Reading the interface of a minibinder against shikimate kinase

The starting design is a 79-residue minibinder that lays its second helix against shikimate kinase from Pseudomonadota, with its first helix and three strands adding contacts around it. Every structure and outcome here comes from prediction, not from measurement.

Target sequence: MILIGSMGAGKSTIGRLLAARLGLQCVDLDDVIVEKAGKVIPRIFEEDGECAFRALEAESLQRLCSDGVAKVLATGGGVVMSSPNRERMKQAANVIWLDAPPEVLAKRIAGDKNRPLLKGVDVLVKAKELDRQRRKYYDMSADFRVDTSVMNAAQAVDAIVAFIEK

Starting binder: SRKRRLLRLLDRVMSDEDRMVLYALGMGAMIIPVEEAEKLMEKVERGEAEEKFKGAVFKPVEVDGEKYYVVPYNIPSHR

Predicted structure:
Amino acid sequence: MILIGSMGAGKSTIGRLLAARLGLQCVDLDDVIVEKAGKVIPRIFEEDGECAFRALEAESLQRLCSDGVAKVLATGGGVVMSSPNRERMKQAANVIWLDAPPEVLAKRIAGDKNRPLLKGVDVLVKAKELDRQRRKYYDMSADFRVDTSVMNAAQAVDAIVAFIEK
Amino acid sequence: SRKRRLLRLLDRVMSDEDRMVLYALGMGAMIIPVEEAEKLMEKVERGEAEEKFKGAVFKPVEVDGEKYYVVPYNIPSHR
Repeated sequence: MILIGSMGAGKSTIGRLLAARLGLQCVDLDDVIVEKAGKVIPRIFEEDGECAFRALEAESLQRLCSDGVAKVLATGGGVVMSSPNRERMKQAANVIWLDAPPEVLAKRIAGDKNRPLLKGVDVLVKAKELDRQRRKYYDMSADFRVDTSVMNAAQAVDAIVAFIEK
Repeated sequence: SRKRRLLRLLDRVMSDEDRMVLYALGMGAMIIPVEEAEKLMEKVERGEAEEKFKGAVFKPVEVDGEKYYVVPYNIPSHR
């Protein structure tokens, strides 16, 4: 079971609830990357660059898809941008797209905190840009889509379980 | 190295939470000395800067009496 979608769509919360329902581990790909690199993801980008991050992401995805362990795997929002990653996920498991409108995602990402050094960064514009860039790839990768803006986490889990059981 | 020194300066002025917000938006942050920032600002104004700096905002900060700018930048997306 693999969860895809933008940051803020509910992958972590829904992933944990789904894993509990199914009696499986919940694994977050970004946590695996952090553990392997020994530093948080922004620091990987800052020190090693995007290519290094994407290589770690692809390597970790491959290992987690091939280790023979049944799990709910939550992935990073950009994992779908790589064709090899999309192919690996489709071959390995059901791929569930946790979707939400960019307006909802922007609000969840920003929270209510004042951030002086980010003043002038338009969170909604950036969320819309990411959505435009990535939505096609979420759509082509997914076996099932859930709109997390119109239901709670338990309802989302119920919908996913109903899909798996048919 | 100079890169590591600048990253340590960035750690002193920018929280990890703010950097994670930028990451969630496909962005990073850097800190640069005033002279380099001014050259980059000119390039951005002329439309000559790298794509990563399109629409960039420049935030002045001071560390140990010296002036710098913090610059959120775009991380390239795959197409």

Binder Tyr23 sits against target Met7, Ile41 and Phe45, while binder Val21, Leu22 and Leu25 cover a hydrophobic patch formed by target Ile109, Leu118 and Val123. Salt bridges flank these contacts, reaching target Arg43 and Glu46 on one side and Lys113 and Arg115 on the other. Each design below is made from, and compared with, the best one so far, which I call the baseline.

The first design combines E17L and V57A. Binder Glu17, in helix 2, forms salt bridges with target Lys113 and Arg115, and binder Val57, in strand 2, rests on target Gly120. With these replacements, the binder is predicted to hold the target less firmly, so both are dropped. The leucine only grazes target Arg115, and the alanine only grazes Lys119. Lost charge pairing, lost packing or both could be responsible.

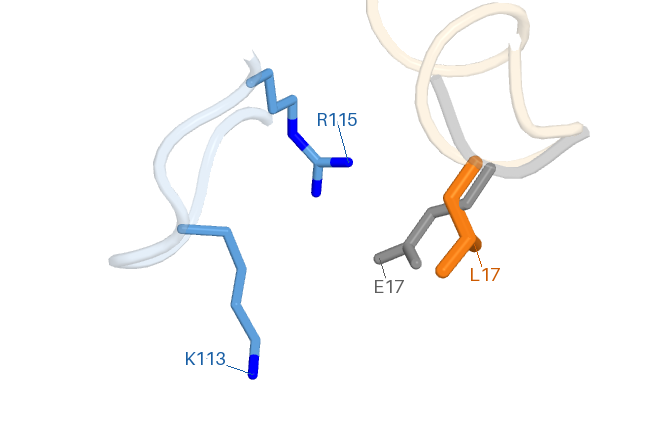
E17L, with the old side chain in gray, the new one in orange, and target Lys113 and Arg115 in blue. Only one of the repeated predictions is pictured each time, with dashes for its possible hydrogen bonds; the text counts only contacts that most of the models share.

R19K and L25S both fall in helix 2. Binder Arg19 touches target Pro42 and pairs with Glu46, while binder Leu25 contacts target Ile109, Val123 and Lys126. The computed verdict is neutral, and the baseline stays. The lysine finds no steady partner, and the serine keeps only target Lys126. Binder Leu22 picks up target Val121, but that hardly explains why the losses cost so little.

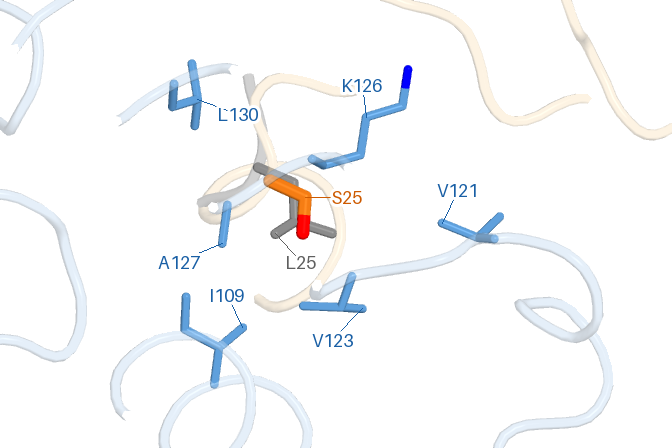
L25S among target Ile109, Val121, Val123 and Lys126.

In helix 1, D11Q replaces an aspartate paired with target Arg43, and V13Y replaces a valine that brushes target Leu117. This variant shows no real gain or loss in predicted binding and is not kept. The glutamine lies against target Arg43 and hydrogen bonds to Glu46 and Glu47, which may make up for the salt bridge. The tyrosine remains peripheral.

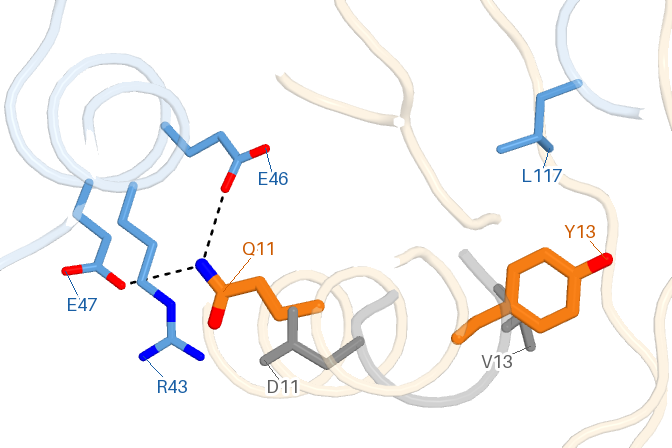
D11Q and V13Y with target Arg43, Glu46, Glu47 and Leu117.

K3E and R4L sit earlier in that helix. Binder Lys3 hydrogen bonds to the backbone of target Glu46 and Glu47, whereas binder Arg4 has no consistent partner. The predicted binding outlook is neutral, leaving the baseline unchanged. Neither new residue keeps a target contact, which suggests that this end of the helix contributes little.

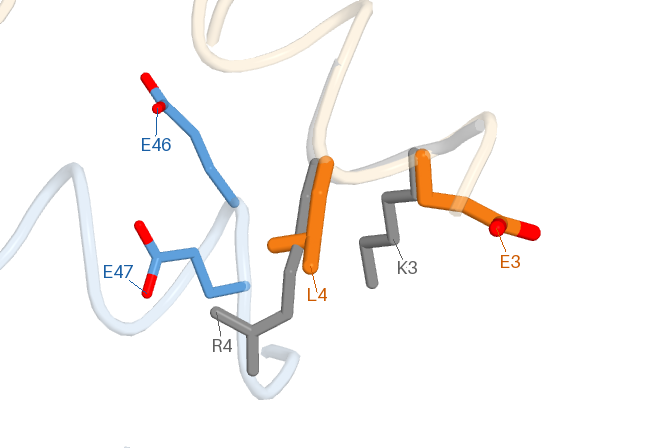
K3E and R4L near target Glu46 and Glu47.

Back in helix 2, L22Q changes a leucine that rests on target Leu118, and Y23L changes the tyrosine against target Met7, Ile41 and Phe45. The pair is worth a look because it hardly moves predicted binding, and neither is adopted. The glutamine still reaches target Leu118, and the new leucine covers target Ile41, Pro42 and Phe45. An aliphatic side chain can apparently stand in for the ring.

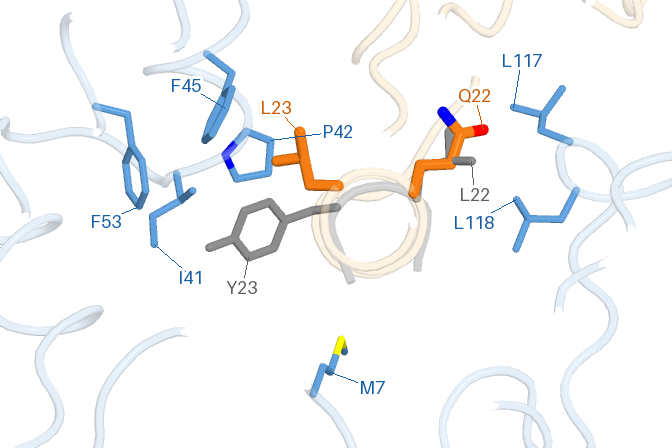
Y23L and L22Q with target Met7, Ile41, Pro42, Phe45 and Leu118.

Another design pairs Y23L with M27Y, in strand 1, where the methionine contacts target Val121 and Lys126. With these two, modelled binding holds steady, and the starting design remains the baseline. The leucine again covers target Ile41, Pro42 and Phe45, and the new tyrosine keeps the methionine's partners. Both seem to do roughly the job of the residues they replace.

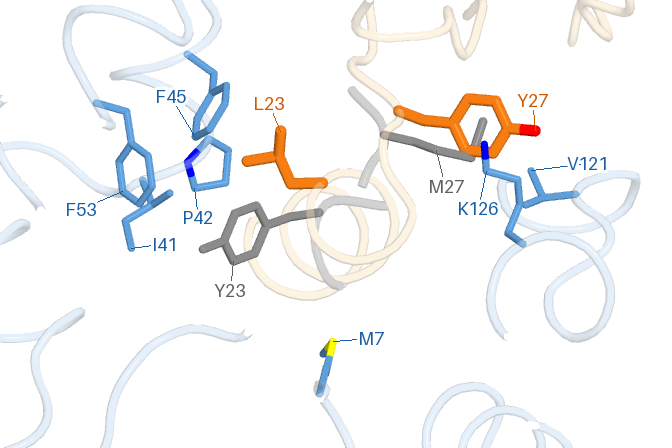
Y23L and M27Y with target Ile41, Pro42, Phe45, Val121 and Lys126.

L7F enlarges a helix 1 leucine lying on target Glu46 and Glu47, and A29V enlarges a strand 1 alanine that just reaches target Glu46. The binder is expected to hold the target about as firmly, so neither carries forward. Both new residues keep the old contacts. Extra hydrophobic bulk probably has little to gain against this acidic edge.

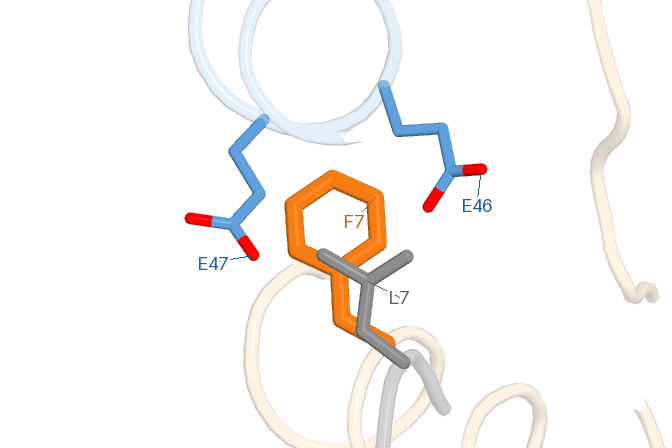
L7F beside target Glu46 and Glu47.

V21P and A24Q alter helix 2, where the valine contacts target Arg115 and Leu118 and the alanine contacts target Met7 and Ile109. The predicted verdict is neutral, and the baseline stands. The proline retains only target Arg115 and the glutamine only Met7. Proline usually strains a helix, but a new salt bridge from binder Asp16 to target Arg43 may offset some of the cost.

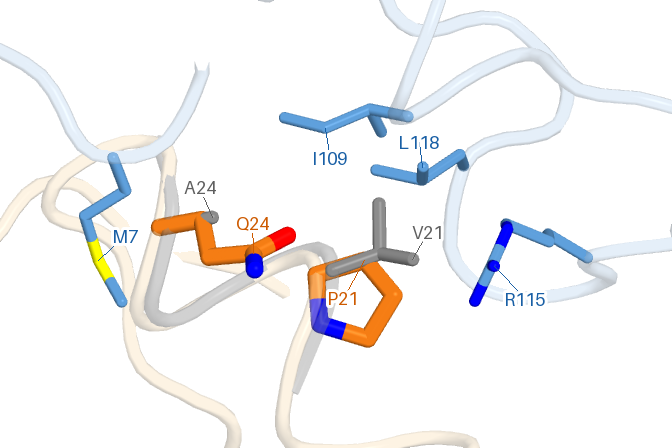
A24Q and V21P with target Met7, Ile109, Arg115 and Leu118.

Y23N removes the ring lying on target Met7, Ile41 and Phe45, while N74F removes a strand 3 asparagine that hydrogen bonds to target Lys126. This variant is dropped, as it is predicted to bind worse. The complex cannot be placed reliably, so there are no new contacts to read. A short polar side chain plausibly suits that hydrophobic patch poorly, though the phenylalanine could also be responsible.

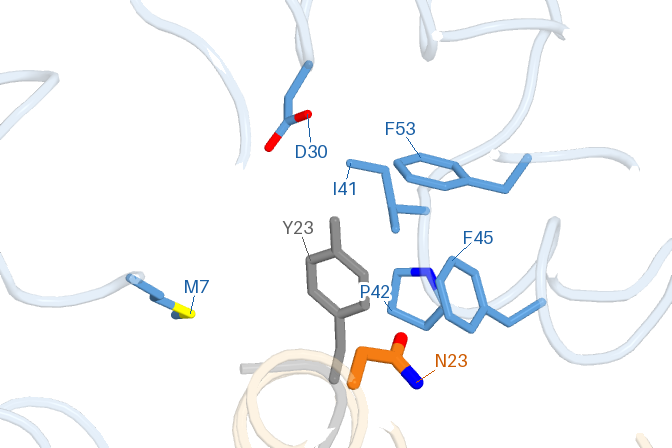
Y23N with target Met7, Ile41, Pro42 and Phe45.

Now take V21F with N74Q, replacing the valine on target Arg115 and Leu118 and the asparagine bonded to target Lys126. The predicted binding outlook is positive, and this becomes the baseline. Binder Phe21 keeps the valine's partners and adds target Ile109 and Val123, while binder Gln74 only skims target Lys126 and Leu130. Elsewhere, binder Asp16 gains a salt bridge to target Arg43, and binder Glu17 loses its bridge to target Arg115. Fuller coverage of the hydrophobic patch is a likely reason, although neither replacement is tested alone.

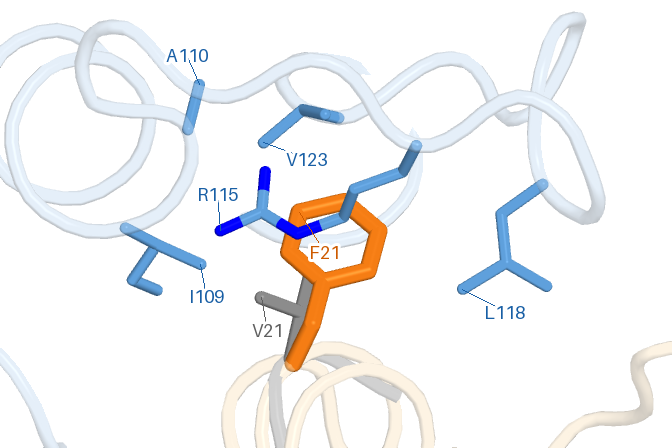
V21F among target Ile109, Arg115, Leu118 and Val123.

D11M replaces the aspartate paired with target Arg43, and V70H replaces a strand 3 valine that rests on target Leu117 in this baseline. The combination deserves attention because it severely impairs predicted binding, and it is discarded. The methionine touches target Arg43 without pairing its charge. The histidine still meets target Leu117, but binder Met14 loses that contact. Since the D11Q design tolerates losing the salt bridge, I suspect either methionine's lack of comparable hydrogen bonds or a polar ring disturbing the packing around target Leu117.

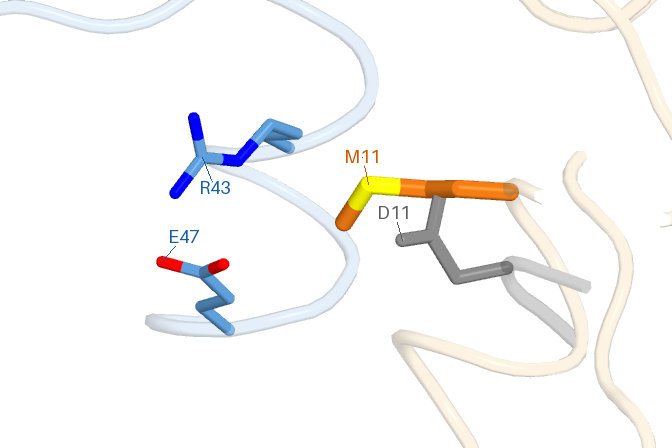
D11M beside target Arg43 and Glu47.

G28L and K59E change strands 1 and 2. Binder Gly28 has no steady contact, while binder Lys59 lies on target Leu117 and hydrogen bonds to the backbone of Pro116. With this pair, predicted binding improves, and both join the baseline. Binder Leu28 reaches target Pro42 and Phe45, and binder Glu59 keeps target Leu117 while forming a salt bridge with Lys119. Added hydrophobic contact and a complementary charge could each contribute.

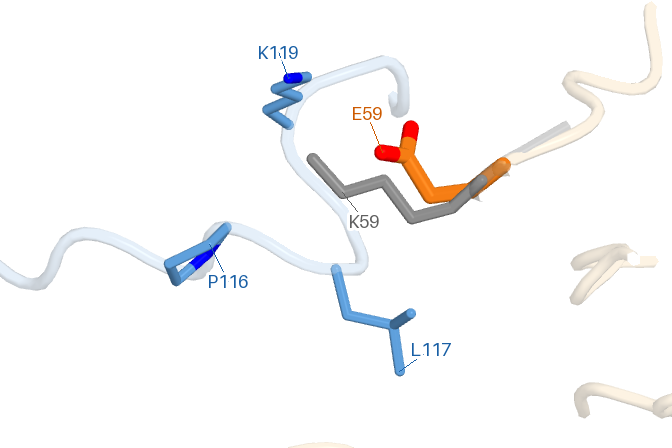
K59E with target Pro116, Leu117 and Lys119.

Y23W enlarges the tyrosine, which now contacts target Met7, Ile41, Pro42 and Phe45, and I75L reshapes a binder loop residue on target Phe45. The binder is predicted to hold the target less firmly, so the baseline stays. The tryptophan reaches target Phe53 but gives up Met7, while the leucine keeps target Phe45. Shape may matter more than size here, though the Y23L designs lose target Met7 too without a clear penalty.

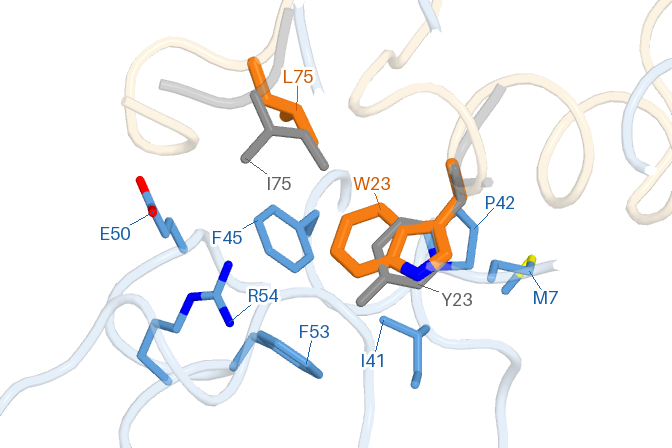
Y23W and I75L with target Met7, Ile41, Pro42, Phe45 and Phe53.

V57I and P72M sit in strands 2 and 3, where the valine touches target Gly120 and the proline touches target Val121. The computed verdict is a gain, and both carry forward. Binder Ile57 spans target Gly120 and Val121, while binder Met72 lightly brushes target Leu117, Leu118 and Val121. Better coverage of this target loop would fit the loss seen in the V57A design, but neither design isolates that position.

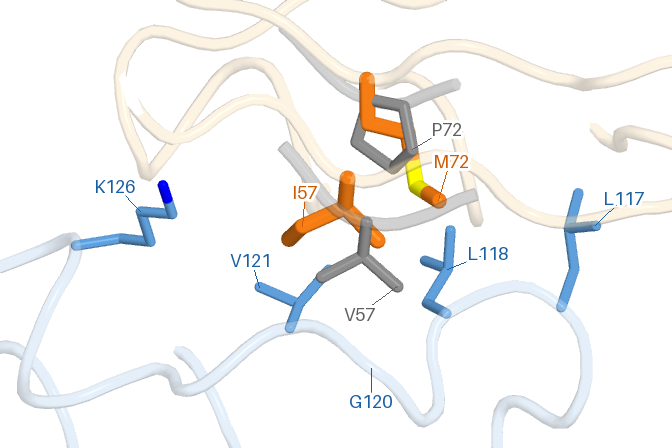
V57I and P72M along target Leu117, Leu118, Gly120 and Val121.

Y23M comes with L25F. The tyrosine covers target Met7, Ile41, Pro42 and Phe45, and the leucine covers target Ile109, Val123, Lys126 and Ala127. This variant is predicted to bind worse and is dropped. The phenylalanine keeps the leucine's partners and adds target Ala106, but the methionine holds only target Ile41 and Pro42. Losing target Phe45, which the tolerated Y23L retains, may be the cost, though the bulkier phenylalanine could also fit less well.

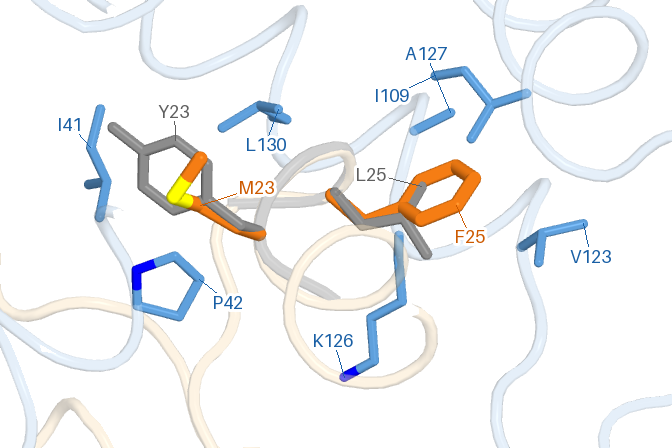
L25F and Y23M with target Ile41, Pro42, Ile109, Val123 and Lys126.

L28M changes the leucine on target Pro42 and Phe45, and H78W changes a histidine in the binder's tail that scarcely reaches target Met81. The predicted binding outlook is negative, so neither is kept. The methionine trades target Pro42 for Glu46, the tryptophan lies on target Arg54, and binder Glu59 loses its salt bridge. Poorer hydrophobic packing or a shift imposed by the large ring might explain it.

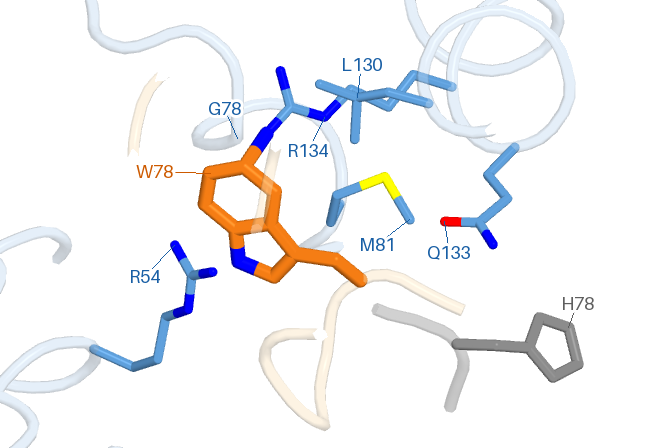
H78W, with the old binder laid onto the new pose, near target Arg54, Met81 and Gln133.

K3R replaces the lysine bonded to the backbone of target Glu47, and E59T replaces the glutamate that touches target Leu117 and pairs with Lys119. This design is instructive because it leaves predicted binding about where it is, and the baseline stays. The arginine bonds to the backbone of both target Glu46 and Glu47, while the threonine keeps only target Leu117. The salt bridge therefore looks dispensable, unless the arginine compensates for it.

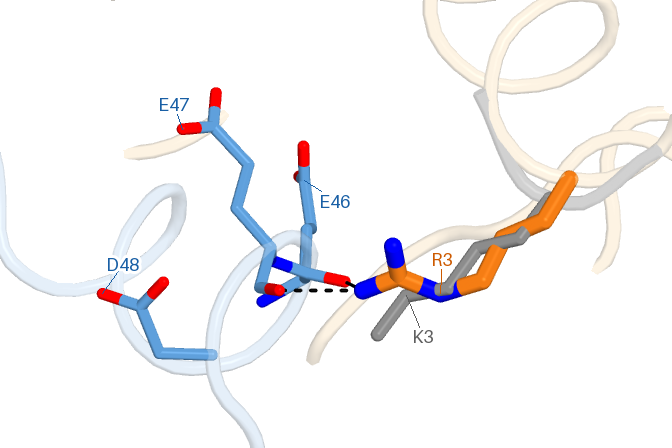
K3R beside target Glu46, Glu47 and Asp48.

R19T is paired with E59R. Binder Arg19 lies across target Pro42, Arg43 and Glu46, forming a salt bridge with the last, and binder Glu59 pairs with target Lys119. With these replacements, predicted binding weakens sharply, and both are rejected. The threonine keeps only target Pro42. The new arginine contacts target Leu117 and bonds to its backbone, while binder Ile57 loses target Gly120. Earlier designs tolerate losing either salt bridge, so the cause may be losing both at once, or placing a bulky positive group near target Lys119.

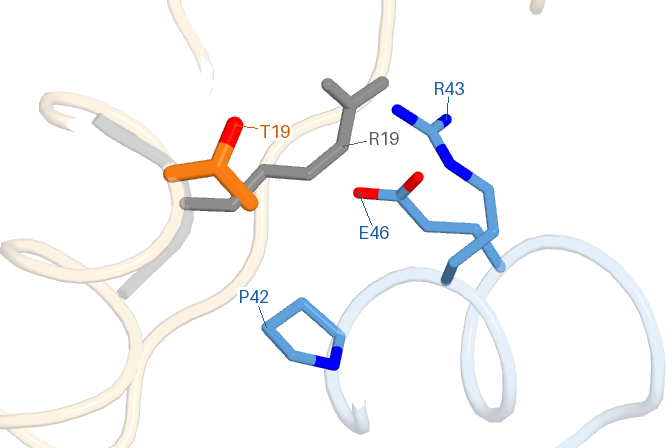
R19T with target Pro42, Arg43 and Glu46.

The best design overall carries V21F, G28L, V57I, K59E, P72M and N74Q. It is predicted to bind far better than the start, with a confidently modelled interface in which binder Gln74 now hydrogen bonds to target Gln133.

Final binder: SRKRRLLRLLDRVMSDEDRMFLYALGMLAMIIPVEEAEKLMEKVERGEAEEKFKGAIFEPVEVDGEKYYVVMYQIPSHR

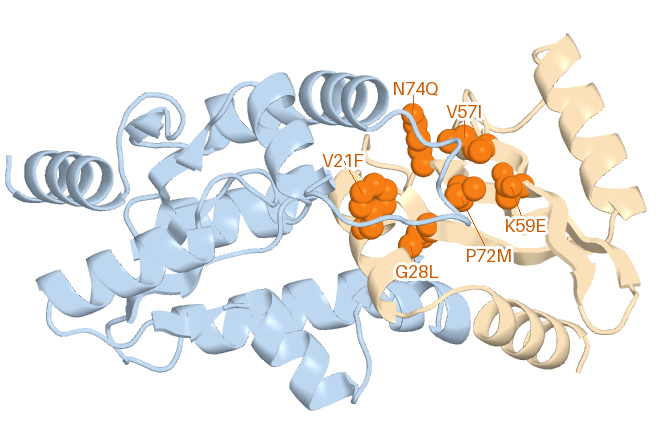
The final complex, with the target in pale blue, the binder in pale orange and the side chains that differ from the start as orange spheres.

For this target, the predictions favor well-fitted hydrophobic side chains on three surfaces, bearing in mind that every replacement is tested with a partner. Binder Phe21 and Leu25 cover the patch around target Ile109 and Val123. Binder Tyr23, Leu28 and Ile75 cover the patch around target Pro42 and Phe45, with leucine tolerated at position 23. Binder Ile57 and Val70 meet the target loop from Leu117 to Val121.

Around those surfaces, the predictions favor an acidic or hydrogen-bonding residue at binder position 11 facing target Arg43, binder Glu17 facing target Lys113, binder Arg19 facing target Glu46, and glutamate or threonine at binder position 59. They are largely indifferent to the replacements tried early in helix 1. They disfavor designs that put asparagine, methionine or tryptophan at binder position 23, or that combine L28M with H78W or E17L with V57A. The largest predicted losses come from giving up a salt bridge to target Arg43 or Glu46 while also setting a larger polar side chain against target Leu117, so that is the combination most worth avoiding.